# Side-chain preferences of a helical minibinder against human Mucin-6

The starting design was a helical minibinder of 119 residues, modelled against a segment of human Mucin-6 (MUC6).

Target sequence: GHCSLEGGSFVTTFDARPYRFHGTCTYILLQSPQLPEDGALMAVYDKSGVSHSETSLVAVVYLSRQDKIVISQDEVVTNNGEAKWLPYKTRNITVFRQTSTHLQMATSFGLELVVQLRPIFQAYVTVGPQFRGQTRGLCGNFNGDTTDDFTTSMGIAEGTASLFVDSWRAGNCPAALERETDPCS

Starting binder sequence: SEEEKIKEIREEVKKLIYESTKLLEEAKKAGDQQAVQMLFNAIWLLLEALKTGDPEKISEALLKLSAALIEVAEKRGDPEAVELLLEAQELLRKALKTGDPELIKEAIKLIKEAAELLG

Co-folded model of the target and the binder:
């Protein structure tokens, strides 16, 4: 399965559903029980250029109970806040420079991340077949059906990307709207 | 009846999901990304468990919620909440072995007490 994060806040899900959003937050990109130690990928977006409505990817974060690996547009890779020289290895994860413009994070658990550093900071997520039907977040649920890829963190399939993306906010950032949400009625 | 007990458990789980979303928002504001990730996962598992009402899935999801709340409680330095959550986990493990829904109800009570301390 492939999910891409490309310039102008464009996303293509594991089920090939394209969408665009405008947001300046950290979002859950991918959660799965296939990721060890409560692992998740997160994407950080910030304002870009002169337009207030334009946002772009500025960092990708792999977070588990043991590691917080950050790959950011300043081309620095950190783990748990400490800058690392590449290639960087843990028991299950290797981060290395694939080319002069691309970094790769390879893992033993079926997740691969390629980050294009230049000319535009972009990310490409690849997951093995064991992830089928077992993902959540901005990359969708990988079930072969695009109609429910906009499933919110509360399990509601939405018709618009904005409500779906807002539900996956994972940082201290202004909410688009203040709303009371009741996950059960 | 057994059916009536499961219905009560499902209603209490719905309330826990609501409280968990409030704690999730607080974790976001605190910058506790570990707690945020664990709470997202726990809420997901609880929602999945409610689709079937399967007591085994409910118990497994409640174990995950308890682990997420332990992370929150440890970051805040609240050992009382940690003790309640560890006891809830022990009850849930016993519920998984015995199939006794009353153990699930008792675990939910302890988790709610811990959530109140943390909220």
């Amino acid at each position: 399965g492939h999910c891409s994060l490309e310039g102008g806040s464009f996303v293509t899900t594991f089920d090939a559903r394209p969408y665009r959003f405008h947001g300046t937050c950290t979002y859950i990109l991918l959660q799965s029980p296939q990721l060890p130690e409560d692992g998740a990928l997160m994407a950080v977006y910030d304002k870009s250029g002169v337009s207030h409505s334009e946002t772009s990817l500025v960092a990708v974060v792999y977070l588990s109970r043991q590691d917080k690996i950050v790959i950011s547009q300043d081309e620095v890779v950190t783990n748990n806040g400490e800058a690392k020289w590449l290639p960087y290895k843990t028991r299950n994860i290797t981060v290395f420079r694939q080319t002069s413009t691309h970094l790769q994070m390879a893992t033993s658990f079926g997740l691969e991340l390629v980050v294009q550093l230049r000319p535009i900071f972009q990310a490409y997520v690849t997951v093995g077949p064991q992830f089928r039907g077992q993902t959540r977040g901005l990359c969708g649920n990988f079930n072969g059906d695009t109609t429910d890829d906009f499933t919110t963190s509360m399990g509601i399939a939405e018709g618009t990307a904005s409500l779906f993306v807002d539900s996956w906010r994972a940082g201290n950032c202004p909410a688009a709207l203040e709303r009371e949400t009741d996950p059960c009625s | 009846s057994e059916e009536e007990k499961i219905k009560e458990i499902r209603e209490e789980v719905k309330k826990l999901i609501y409280e968990s979303t409030k704690l999730l928002e607080e974790a976001k504001k605190a910058g506790d990304q570990q707690a945020v990730q664990m709470l997202f996962n726990a809420i997901w598992l609880l929602l999945e468990a409610l689709k079937t009402g399967d007591p085994e899935k409910i118990s497994e999801a409640l174990l995950k919620l308890s682990a997420a709340l332990i992370e929150v409680a440890e970051k805040r330095g609240d050992p009382e909440a940690v003790e309640l959550l560890l006891e809830a986990q022990e009850l849930l493990r016993k519920a998984l072995k015995t199939g006794d829904p009353e153990l699930i109800k008792e675990a939910i009570k302890l988790i709610k007490e811990a959530a109140e301390l943390l909220g």

All structures and effects described here were computed by structure prediction, and none was measured.

Helix 2 of the binder supplied most of the interface. Its F40 lay among target I28, S153, W168, R169 and A170, its Q37 hydrogen-bonded to target Q31, D38 and G39, and its W44 rested on target P33 and R136. On the flanking helices, binder T21 and K28 met target M154 and R169, respectively, and binder K64 paired with target D38.

## 1. F40W and K64E

The first mutant altered both binder F40, seated against target I28 and W168, and binder K64, which formed a salt bridge from helix 3 to target D38. Together, the mutations greatly weakened predicted binding, and the starting design remained the running best. The binder could not be placed reliably on the target. Crowding by the larger ring and repulsion between two acids were both plausible, but this mutant could not separate them.

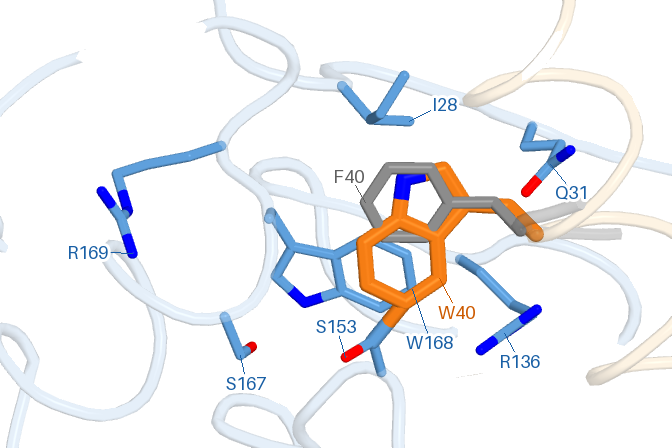
F40W is shown with the old side chain in gray, the new one in orange, and target residues including I28, W168 and R169 in blue. Only one of the repeated predictions is pictured each time, with dashes for its possible hydrogen bonds; some don't hold up in repeat predictions, and the text doesn't count them.

## 2. T21W

Binder T21, on helix 1, rested against target M154. Bearing the T21W mutation, the binder was predicted to bind less strongly, and the change was dropped. The tryptophan touched target S153 as well as M154, so broader contact did not help. A bulky ring may have fitted this loop poorly.

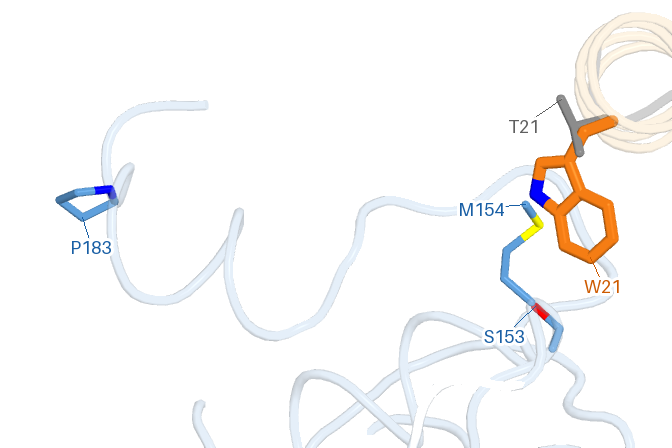
T21W is shown beside target S153, M154 and P183.

## 3. T21Q

The same threonine beside target M154 was next changed to glutamine. For the T21Q mutant, the modelled interface bound better, making it the running best. Glutamine simply kept the M154 contact, which left the gain unexplained, although a flexible polar side chain might suit a partly exposed position.

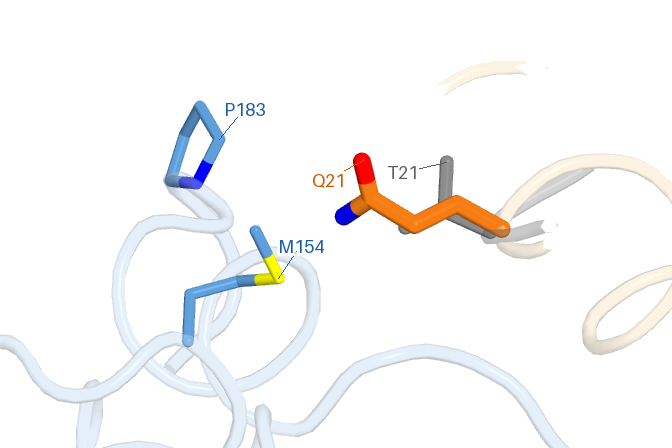
T21Q is shown with target M154 and P183.

## 4. Q33M

Binder Q33, on helix 2, hydrogen-bonded to target K68. The predicted interaction between the target and the Q33M mutant was essentially unaffected, and glutamine stayed. Methionine lay against target M42 and K68, so nonpolar contact may have compensated for the lost bond.

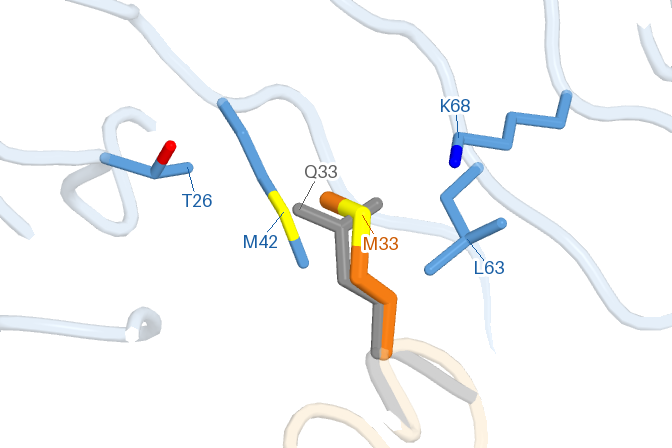
Q33M is shown among target T26, M42, L63 and K68.

## 5. Q33I

Branched isoleucine was then substituted for the same partner of target K68. Q33I was roughly neutral for computed binding and was not retained. Isoleucine reached target M42, L63 and A170, while binder Q37 lost its backbone hydrogen bond to target Q31. Position 33 apparently accepted polar and hydrophobic contacts about equally.

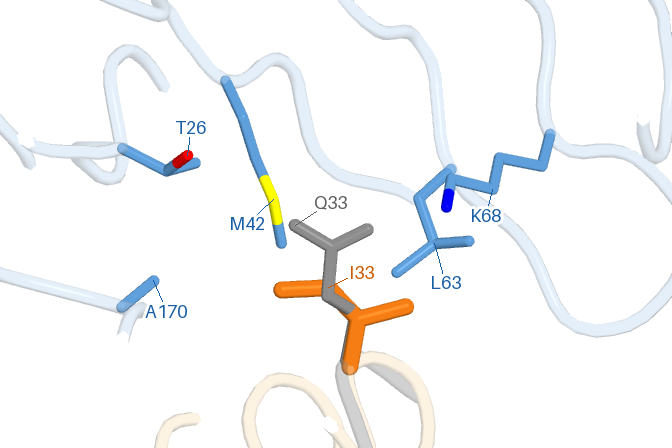
Q33I is shown with target T26, M42, L63, K68 and A170.

## 6. Q34I

The neighbouring binder residue, Q34, hydrogen-bonded to the backbone of target S64. According to the model, Q34I probably enhanced recognition of the target, and it joined T21Q in the running best. Isoleucine settled against target L63, S64 and R65, and binder M38 gained contact with target D38. Covering the leucine and the adjoining loop was presumably worth more than a hydrogen bond that water could also supply.

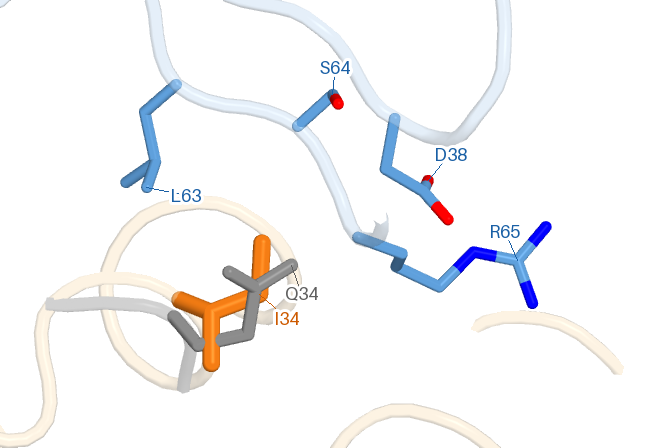
Q34I is shown against target D38, L63, S64 and R65.

## 7. Q37R

Binder Q37 hydrogen-bonded to the backbone of target D38 and G39 and touched A40. Q37R weakened predicted binding and was discarded. Arginine bonded instead to the backbone of target E37 and D38 and spread onto L63 and S64, while binder I34 lost target S64 and R65. The longer side chain seemed to intrude on its neighbour's packing.

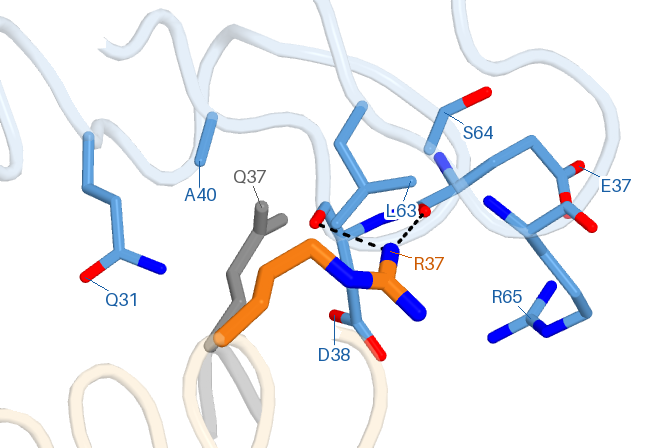
Q37R is shown with target residues including E37, D38, A40, L63 and S64.

## 8. A67Q

Binder A67, on helix 3, had no consistent contact with the target. With the A67Q mutation, the binder was expected to bind about as strongly as before, so alanine was kept. Glutamine only grazed target R65, probably from too far out to matter. New contacts made by binder N41 and W44 brought no evident benefit.

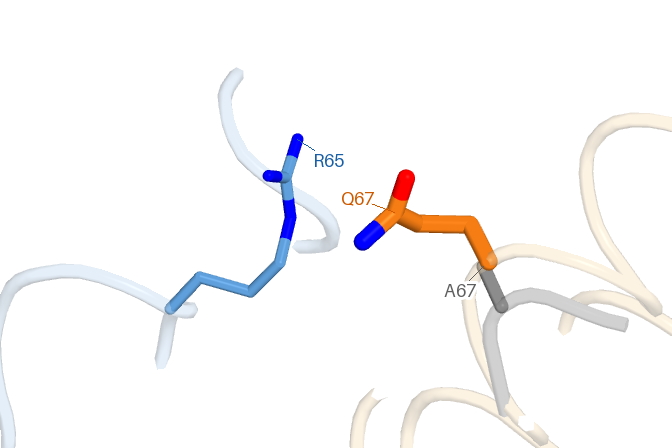
A67Q is shown near target R65.

## 9. F40Y

This mutation added a hydroxyl to binder F40, the ring lying among target I28, S153, W168, R169 and A170. For the F40Y mutant, the modelled interface bound worse, and the running best stood. Tyrosine stayed in the site and hydrogen-bonded to the backbone of target S167 and R169, but lost A170. Those bonds may not have repaid the cost of burying a polar group.

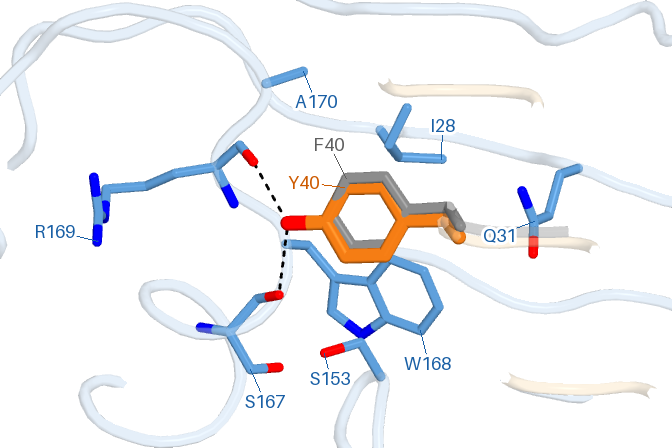
F40Y is shown among target residues including I28, S167, W168, R169 and A170.

## 10. F40W

Tryptophan, now as a single mutation, replaced binder F40 beside target I28 and W168. The predicted interaction suffered, and phenylalanine was retained. The binder shifted, with the new ring lying on target Q31, S32, P33 and R136, and binder K28 lost its hydrogen bond to target R169. The original site appeared too small for an indole.

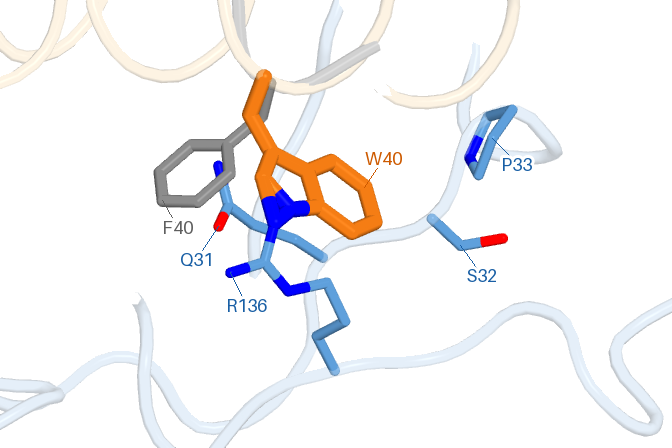
F40W is shown near target Q31, S32, P33 and R136, with the previous binder superimposed on the new pose.

## 11. I34D

Binder I34 covered target L63, S64 and R65. I34D was strongly unfavorable for computed binding and was rejected. Aspartate scarcely reached target L63 and S64, and binder Q33 lost its bond to target K68. A short, charged side chain probably could not replace the hydrophobic cover, consistent with isoleucine's earlier advantage over glutamine.

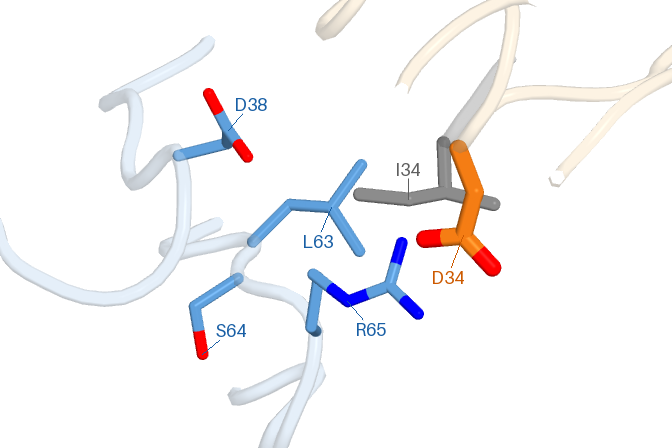
I34D is shown with target D38, L63, S64 and R65.

## 12. Q37H

Histidine next replaced binder Q37, which held the backbone of target D38 and G39. In the model, Q37H probably enhanced recognition slightly, and it was carried forward with T21Q and Q34I. Histidine preserved both bonds, also hydrogen-bonded to target Q31, and fitted against Q31, D38, G39 and A40. Its compact polar ring seemed to add packing without disturbing binder I34.

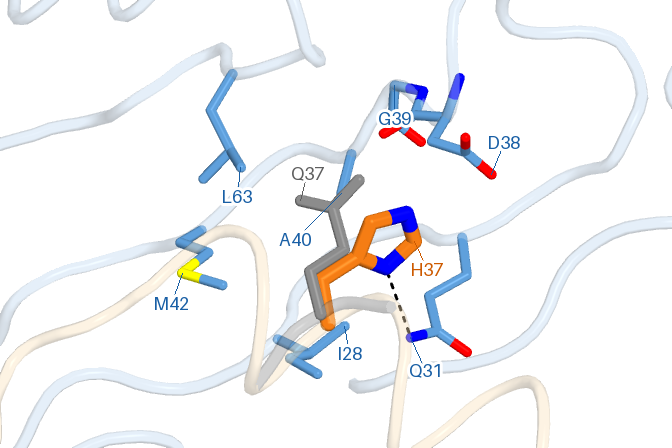
Q37H is shown among target residues including Q31, D38, G39 and A40.

## 13. H37Y

Binder H37, lodged between target Q31 and the D38 loop, was changed to tyrosine. H37Y sharply weakened predicted binding, so histidine stayed. Tyrosine gave up target G39 and reached the backbone of S64 and R65, while binder I34 lost target L63. Like arginine, it apparently competed for the surface that I34 occupied.

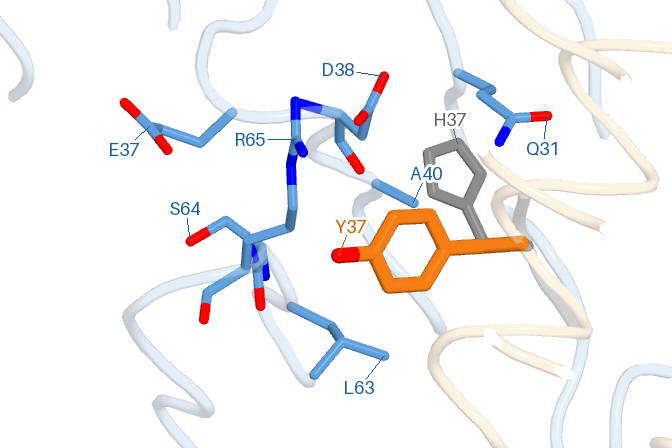
H37Y is shown with target residues including Q31, D38, L63, S64 and R65.

## 14. Q21L

In the running best, binder Q21 only brushed target M154. Bearing Q21L, the binder was predicted to bind slightly less strongly, and glutamine was kept. Leucine made firmer contact with M154, so packing did not explain the decline. A preference for a polar residue here remained plausible.

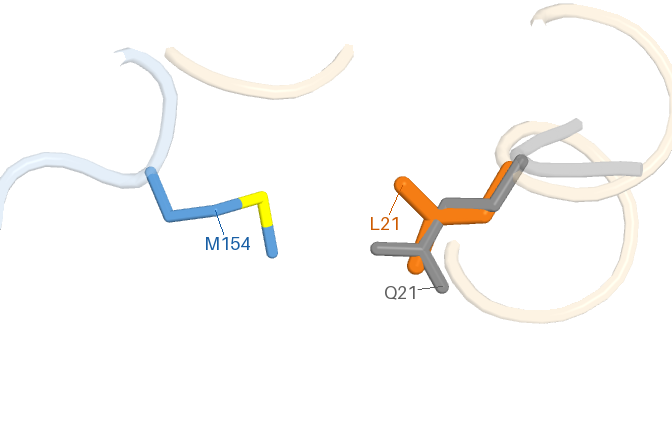
Q21L is shown beside target M154.

## The final design and the target's preferences

The best design overall carried T21Q, Q34I and Q37H. Its interface was confidently modelled, and its predicted binding was far better than that of the starting design.

Final binder sequence: SEEEKIKEIREEVKKLIYESQKLLEEAKKAGDQIAVHMLFNAIWLLLEALKTGDPEKISEALLKLSAALIEVAEKRGDPEAVELLLEAQELLRKALKTGDPELIKEAIKLIKEAAELLG

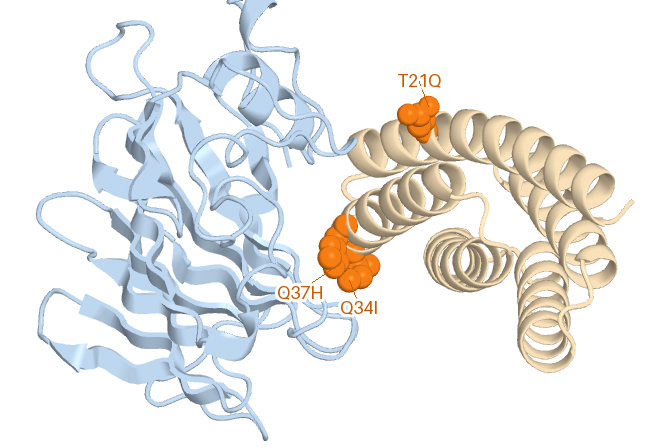
The final complex is shown with the target in pale blue, the binder in pale orange, and binder Q21, I34 and H37 as orange spheres.

The predictions favored an interface carried by binder helix 2, chiefly at positions 34, 37 and 40. They preferred a hydrophobic side chain at 34 to cover target L63, a compact hydrogen-bonding one at 37 for the backbone of target D38 and G39, and phenylalanine at 40 against target I28 and W168. Glutamine did best of the residues tried at binder position 21, while 33 and 67 tolerated the changes made. Binder K28, V36, M38, W44 and L47 added contacts but were never varied.

The predictions argued against aspartate at binder position 34, long side chains at 37, a larger or hydroxylated ring at 40, and bulky hydrophobic residues at 21, even where these made new contacts.